A glutamate at the start of a helix stands out on this target, an EAL domain-containing protein from an unclassified Pseudoalteromonas. The starting design, a 92-residue minibinder, surrounds it with isoleucines and meets its charge with an arginine. All structures and outcomes described here come from computation, and none was measured in an experiment.

Target sequence: MYEIIRALENDDIEVFYQPQVKLRNRKLVCVEALCRLQHPSLGLISPDKFIDKSEETDLIFHLTLNVIDKASTDWVAWYNQGIDITLSIYISPYVLKFSEFTDLFLTKVAELNITKNKIFLEVTESIIVDNYEVELEALSRLAIKGVTHGNTK

Starting design: MVSEVEVDTDGERLILTIILRGGRNLESFLRVLAQAKDIILRLRRGEPLSDIMSPEDAALVQQYSSDDIVIKIGFADDDNAKLIIVTRRRRK

Co-folded model of the target and the binder:
């Protein structure tokens, strides 16, 4: 608990990226954003040690916004260097229940002029299978408001 | 009927891509979600998927567990709704 709060307050959150490549056509699907907490004595703390505890509070929401902020900034830097890849970012069901999440995410994407098909949101299958009404509505809004009319552009 | 299911792997995880042709809108998104739910439930139950994919692809799918399924939801391109189902290797 305190390690998460300390990392948020001191900007000690680091994002690592793992490529996902299809074997049959060797096409890159995306890079998966992986959150790590920098700790002065323990080094990098992996998500399996802090995600469950963060989901018991609203800390998961703040962690997720921080990860989105860092990953989208990195994406812009890559794009400016001619590197055109897709991000994949994990979104907890608890984050989707925050009513302001959809607008904050879409605002961030719009502010940075990120093409919306360059971000995948990773969710647990339970949202779909068990019909999590609030979370599904949030995903619907993201999918619909993220649609850009494309013809010759 | 109007959707396509592409099957691949990254060596460790199964990657199922559901593509619905016919536009990026709420109706298309809901149809992709419904198909994703059907596929996930079949994976959990060990039910065949050979009615929506080739025999080779169906055999590949059976090598993977349904225990830790991740759904990637992308903003669709101009013409398509898209959703990706990722699951882990069952055992080795």
């Amino acid at each position: 608990m305190y390690e998460i709060i300390r990392a948020l307050e001191n900007d000690d959150i680091e994002v690592f990226y793992q490529p996902q490549v299809k074997l049959r056509n060797r096409k890159l699907v995306c890079v998966e954003a992986l959150c790590r907490l920098q700790h002065p004595s323990l080094g990098l703390i992996s998500p399996d040690k802090f995600i469950d505890k963060s989901e018991e509070t609203d800390l998961i929401f703040h962690l997720t916004l921080n990860v989105i902020d860092k990953a989208s900034t990195d994406w812009v830097a890559w794009y400016n260097q001619g590197i055109d890849i897709t991000l994949s970012i994990y979104i907890s069901p608890y984050v989707l229940k925050f009513s302001e999440f959809t607008d904050l995410f879409l605002t961030k994407v719009a502010e940075l002029n990120i093409t919306k098909n360059k971000i995948f949101l990773e969710v647990t299958e339970s949202i779909i299978v068990d019909n999590y009404e609030v979370e599904l509505e949030a995903l619907s809004r993201l999918a619909i408001k993220g649609v850009t009319h494309g013809n010759t552009k | 009927m109007v959707s396509e299911v592409e099957v691949d792997t990254d060596g460790e995880r199964l990657i199922l891509t559901i593509i619905l042709r016919g536009g990026r809108n709420l109706e298309s998104f809901l149809r992709v979600l419904a198909q994703a739910k059907d596929i996930i439930l079949r994976l959990r139950r060990g039910e065949p998927l050979s009615d929506i994919m080739s025999p080779e692809d169906a055999a590949l799918v059976q090598q993977y567990s349904s225990d830790d399924i991740v759904i990637k939801i992308g903003f669709a391109d101009d013409d398509n709704a898209k959703l990706i189902i990722v699951t882990r290797r069952r055992r080795k």

That glutamate is target Glu125, and its salt-bridge partner is binder Arg44. Nearby, the binder's third strand pairs with a target strand, Ile71 and Ile73 forming backbone hydrogen bonds to target Val123 and Leu121. The binder's first helix lies against the target helices bearing Ile128 and Ala143, while its first strand follows the target loop from Lys22 to Arg24.

The first variant combines F75W and A81F. Binder Phe75, on the third strand, rests against target Lys116 and Ala143, while Ala81, on the fourth, makes no lasting contact. Predicted binding is improved, and both edits are carried forward. Trp75 keeps the old contacts, reaches target Asn117 and hydrogen-bonds to the backbone of Ala143, which Phe81 also covers. An alanine leaves room for large neighbors, so the rings probably bury more surface, though their contributions cannot be separated.

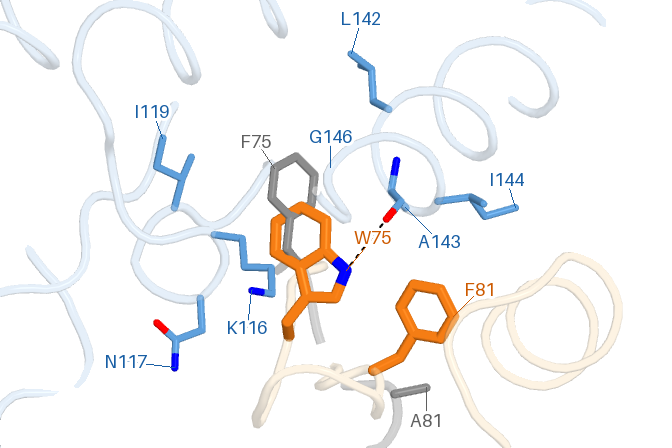
F75W and A81F near target Lys116, Asn117 and Ala143, with old side chains gray, new ones orange and target residues blue. Dashes in these pictures mark polar contacts in a single prediction; the text follows the consensus of the predictions, so the two can differ.

Next come R13Y and R24K. Binder Arg13, on the second strand, forms a salt bridge with target Glu32, and binder Arg24, in a loop, touches target Val147. The variant ranks lower and is dropped. Lys24 preserves the valine contact, but Tyr13 only grazes target Leu23, and binder Thr9 loses its backbone hydrogen bond to that leucine. The missing charge pair is a plausible cost.

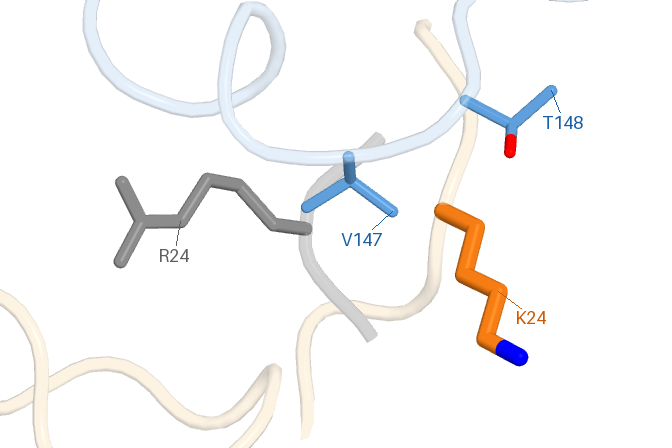
R24K beside target Val147 and Thr148, with the old binder overlaid on the new pose.

R13Y is then paired with I73L, replacing the partner of target Glu32 and a strand isoleucine that leans on target Leu139. Predicted affinity falls. Leu73 maintains the backbone pairing but leaves Leu139, and the salt bridge and the Thr9 bond disappear again. The shared edit casts suspicion on Tyr13, although poorer packing at position 73 could contribute.

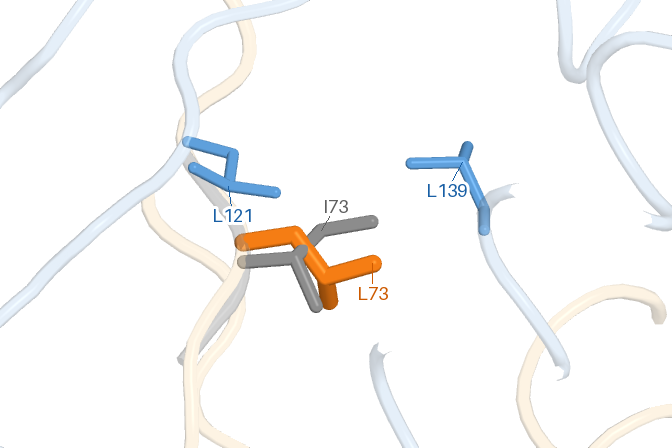
I73L with target Leu121 and Leu139.

Another variant carries I69K and F81I. Binder Ile69, on the third strand, lies against target Glu125, and Phe81 covers target Ala143. By the model, this design is less likely to bind. Lys69 gains a salt bridge to Glu125, but Ile81 has no stable contact and the Thr9 bond is lost. An exposed charge pair may be poor compensation for the surface a ring buries.

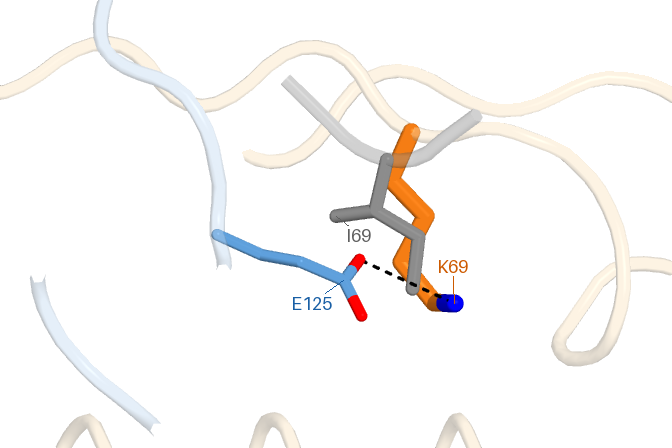
I69K next to target Glu125.

D10E and R13I alter a binder loop aspartate that brushes target Gln20, Val21 and Leu23, along with the arginine paired with target Glu32. The combination is predicted to be deleterious. Glu10 settles against Leu23, whereas Ile13 makes no lasting contact and Thr9 again lets go. Each variant so far that removes the Glu32 salt bridge has suffered, suggesting that it matters in this pose.

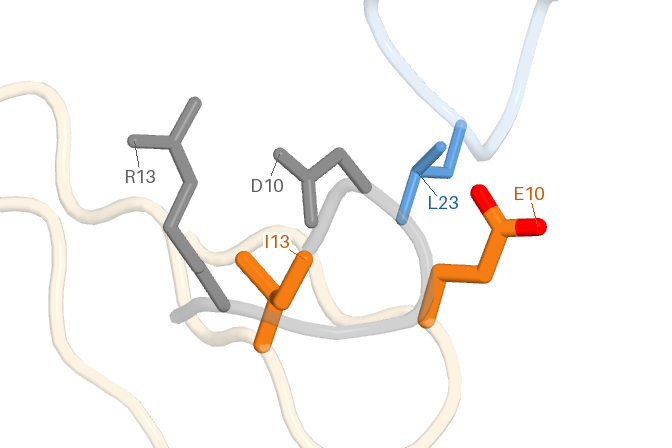
D10E and R13I near target Leu23, with the old binder overlaid on the new pose.

R24K returns, now with K82E. Binder Arg24 touches target Val147, and Lys82, on the fourth strand, rests on target Phe120. Predicted affinity rises, and this becomes the best design so far. Lys24 lies against target Ile144 and hydrogen-bonds to the backbone of Val147, while Glu82 scarcely reaches Phe120. Lysine suits such a spot, offering a hydrocarbon stem and a donor at its tip, but neither edit is isolated. The Thr9 bond is lost here too, so that loss alone is unlikely to explain the earlier declines. Binder Asp8, Asp10 and Ile15 now gather around target Leu23.

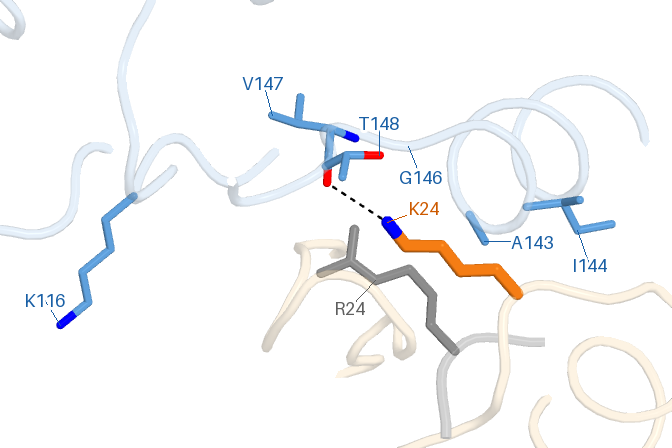
R24K among target Ala143, Ile144, Gly146 and Val147.

On this new background, R13Y is combined with R44Y. Binder Arg13 now rests on target Leu23 without its former salt bridge, and Arg44, on the first helix, pairs with target Glu125 and touches Val129. Predicted binding is unchanged, so the edits are not kept. Tyr44 packs against Glu125 and hydrogen-bonds to it, which may substitute for the charge pair. Tyr13 just grazes Leu23, and is perhaps tolerated because there is no longer a bridge to lose.

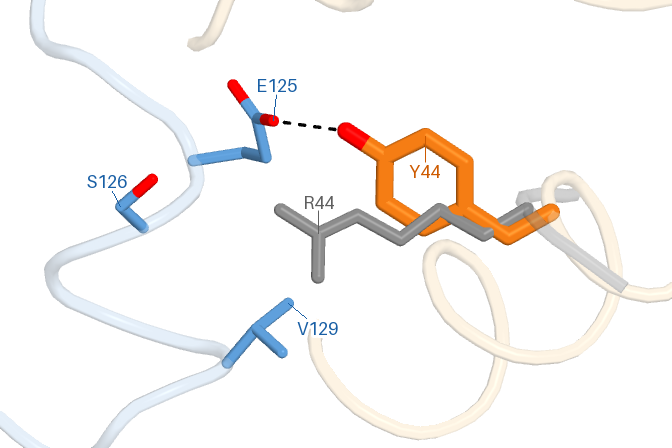
R44Y with target Glu125, Ser126 and Val129.

W75F and F81L make two binder side chains smaller. Trp75 now contacts target Phe105, Leu142 and Gly146 and hydrogen-bonds to the backbone of Leu142, while Phe81 still covers target Ala143. The design ranks lower. Phe75 finds target Leu121, Leu142 and Ala143 and gains a backbone bond to Ile119, but Leu81 hardly reaches Ala143, and the cluster around target Leu23 loosens. As with isoleucine, an aliphatic residue at 81 seems a poor replacement for the ring, though the edit at 75 may share the cost.

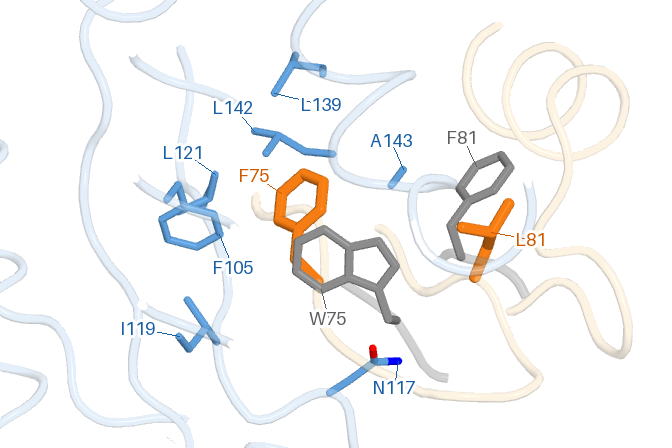
W75F and F81L near target Phe105, Leu121, Leu142 and Ala143.

I15M and L41M introduce methionines at a second-strand position touching target Leu23 and a first-helix position touching target Val129. The pair is predicted to be neutral. Met41 retains its contact, while Met15 only skims target Val21 and Leu23. These nonpolar contacts apparently allow some variation in shape.

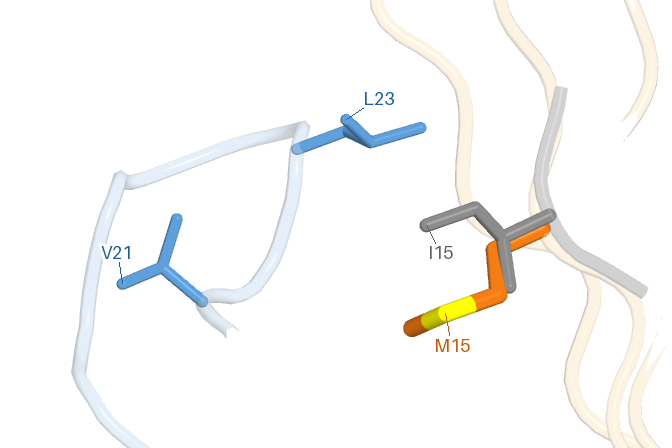
I15M beside target Val21 and Leu23.

The following variant joins I73L with W75M. Binder Ile73 now contributes only its backbone bond to target Leu121, and Trp75 lies among target Phe105, Leu142 and Gly146. Predicted affinity holds steady. Met75 keeps Phe105 and Gly146 but gives up the hydrogen bond, and Leu73 reaches target Leu142 and Ala143. A long, flexible nonpolar chain can seemingly do much of the tryptophan's work.

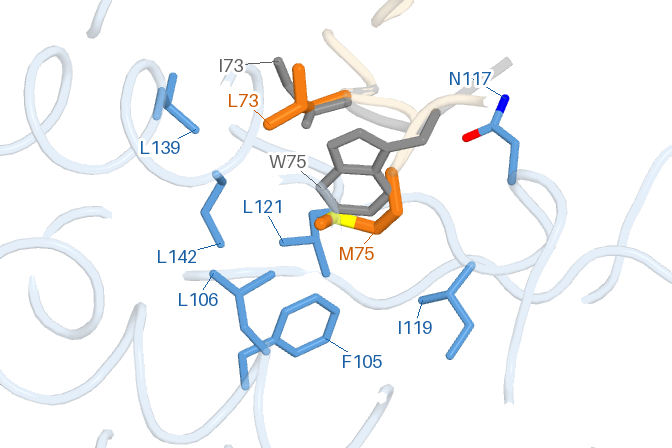
W75M and I73L with target Phe105, Leu121 and Leu142.

K72R and D77H both fall on the third strand. Binder Lys72 lies across target Phe120, forms a salt bridge with Glu122 and hydrogen-bonds to Ser88, whereas Asp77 has only glancing contact with target Val147 and His149. The ranking hardly moves. Arg72 preserves the packing and the bridge without the serine bond, and His77 makes no lasting contact, so little of importance appears to be lost.

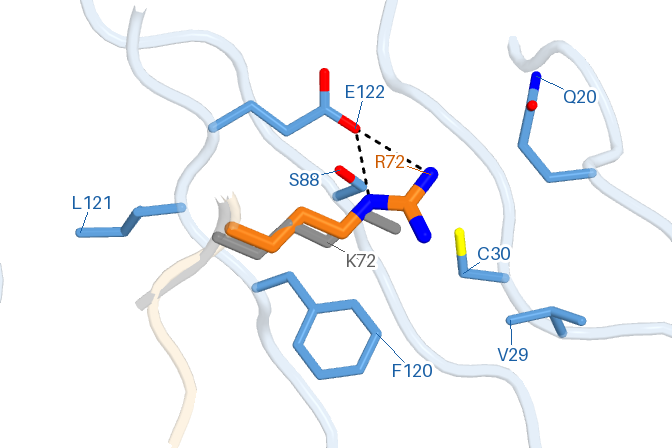
K72R near target Ser88, Phe120 and Glu122.

E6Q is tested with W75M. Binder Glu6, on the first strand, pairs with target Lys22, and Trp75 has its contacts with target Phe105, Leu142 and Gly146. The design is about as likely to bind, by the model. Gln6 leaves the lysine, and Met75 retains only Gly146. The contacts do not explain why these losses cost so little.

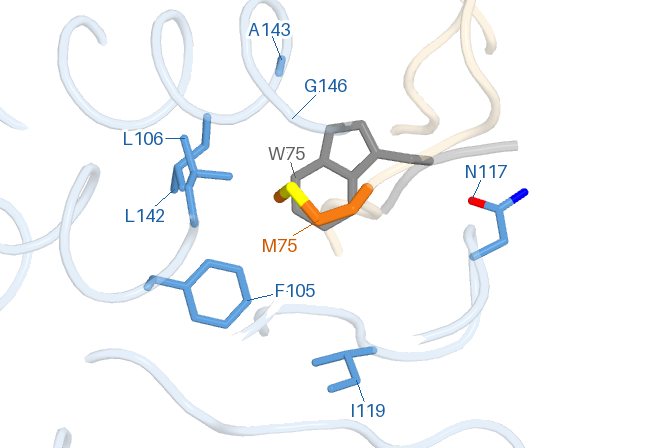
W75M among target Phe105, Leu142 and Gly146.

E6D and L26H change the partner of target Lys22 and a first-helix leucine resting on target Ile144. Again predicted binding is unchanged. The shorter Asp6 still makes the salt bridge, while His26 merely brushes target Ser140 and Ile144. Binder Asp78 gains a hydrogen bond to target His149 and Trp75 reaches target Leu106, possibly offsetting the lost packing.

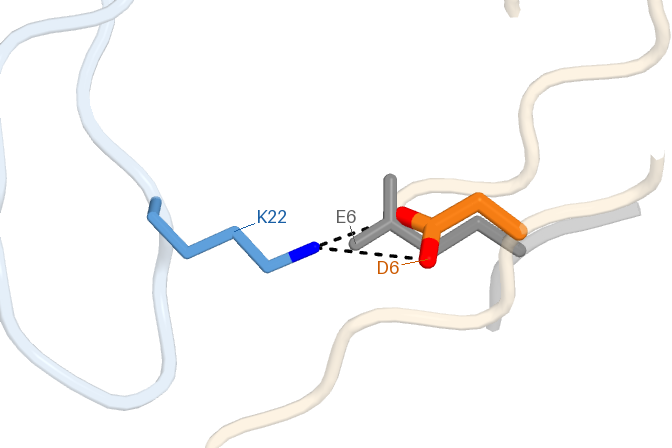
E6D opposite target Lys22.

With E6K and F81E, the binder glutamate facing target Lys22 becomes positive, and the ring on target Ala143 becomes an acid. Predicted affinity falls steeply. Neither new side chain holds a contact, the pose shifts, and the packing around target Leu23 is lost. Lys6 may repel Lys22, and a carboxylate is ill suited to covering a methyl group, so either edit or both could be responsible.

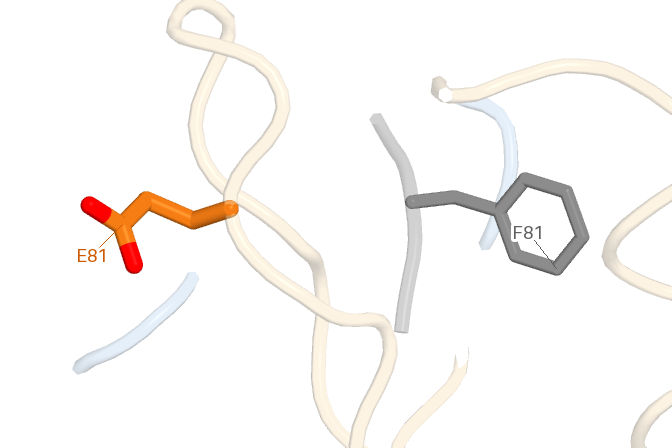
F81E with the old binder overlaid on the new pose, where no target residue is near enough to be drawn.

K72M and L83V replace the binder lysine that engages target Ser88, Phe120 and Glu122, and a fourth-strand leucine that grazes target Ile128. Their net effect is predicted to be neutral. Met72 packs against target Gln20, Phe120 and Glu122, while Val83 loses touch. The first strand also rearranges, with binder Glu4 pairing with target Arg26 as Glu6 leaves target Lys22. A long side chain at 72 may matter more than its charge.

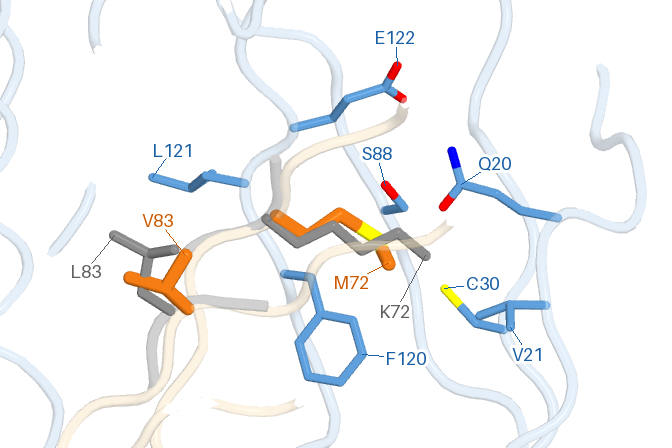
K72M and L83V, with target Gln20, Phe120 and Glu122.

Next, I73V accompanies F81Y. Binder Ile73 is backbone-bonded to target Leu121, and Phe81 sits on target Ala143. The variant ranks level with the best design so far. Val73 keeps the strand pairing and touches target Leu139, and Tyr81 still covers Ala143. Unlike isoleucine, leucine or glutamate, tyrosine preserves that contact, which supports a preference for a ring.

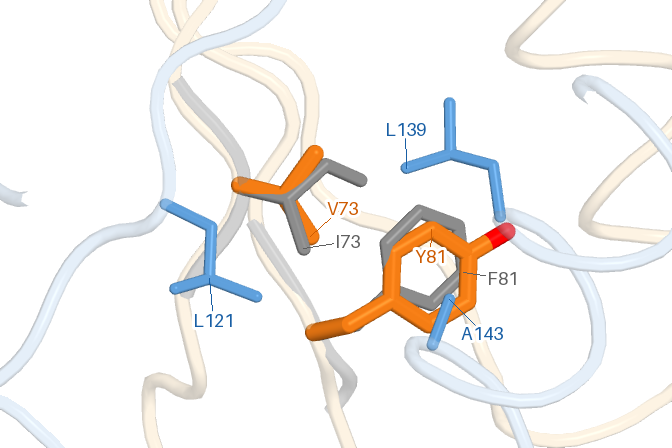
I73V and F81Y with target Leu121, Leu139 and Ala143.

I71A and D77T are third-strand edits. Binder Ile71 bonds to the backbone of target Val123 and packs against Val123, Glu125 and Ile128, while Asp77 skims target Val147 and His149. Predicted affinity stays about the same. Ala71 keeps only the backbone bond, and Thr77 grazes target Lys116. Binder Leu83 now contacts Ile128 and may partly compensate, but the contacts do not fully account for this tolerance.

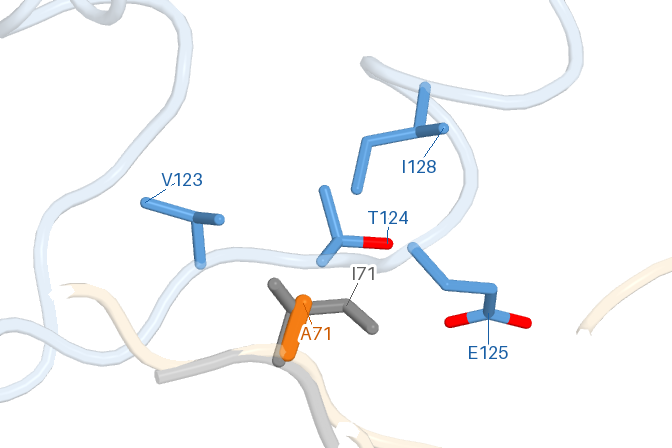
I71A beside target Val123, Glu125 and Ile128.

N25M is combined with F81L. Binder Asn25, in a loop, lightly touches target Ile144, and Phe81 covers target Ala143. Predicted binding is sharply reduced. Met25 gains packing on Ile144, but Leu81 again has little contact with Ala143, and the cluster around target Leu23 comes apart. Losing the ring is a likely contributor, although the contacts do not explain why this drop exceeds the earlier one with leucine.

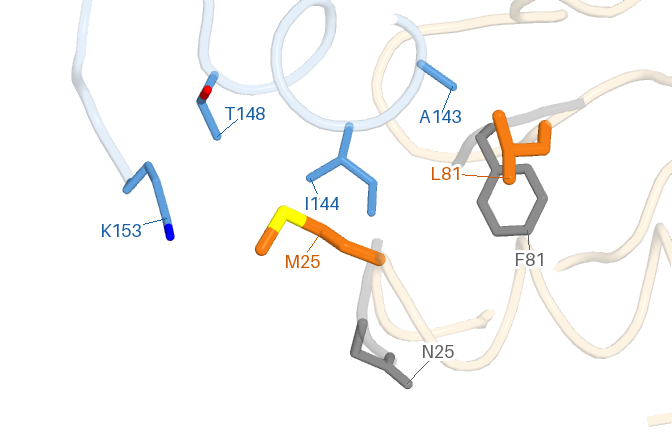
N25M and F81L near target Ala143 and Ile144, with the old binder overlaid on the new pose.

The best design overall carries R24K, F75W, A81F and K82E. It ranks far above the starting design, and its interface is predicted with confidence.

Final design: MVSEVEVDTDGERLILTIILRGGKNLESFLRVLAQAKDIILRLRRGEPLSDIMSPEDAALVQQYSSDDIVIKIGWADDDNFELIIVTRRRRK

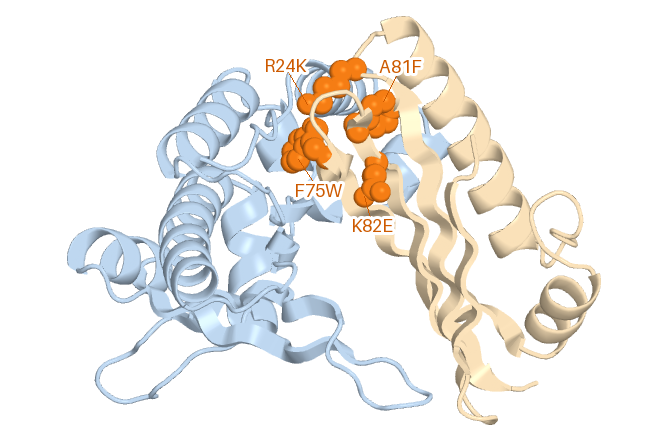
The final complex, with the target pale blue, the binder pale orange and the side chains that differ from the start as orange spheres.

The predictions favor a binder that pairs its backbone with target Leu121 and Val123 through positions 73 and 71, where some other aliphatic side chains are tolerated. Beside this pairing, binder Phe29, Leu33 and Ile40 cover the target helices, though none was varied. The clearest preference is for an aromatic ring at 81, over target Ala143. Position 75 accepts tryptophan or methionine near target Gly146, and lysine at 24, introduced together with Glu82, fits against target Ile144 and Val147. Position 44 can meet target Glu125 with arginine or tyrosine, while 72 takes a long side chain, charged or not, across target Phe120 and Glu122.

The predictions argue against an aliphatic or acidic residue at 81 and against removing Arg13 while it pairs with target Glu32. They may also disfavor a positive charge at 6, opposite target Lys22. Because every variant changes two positions, these preferences remain inferences, firmest where the same pattern recurs with different partner edits.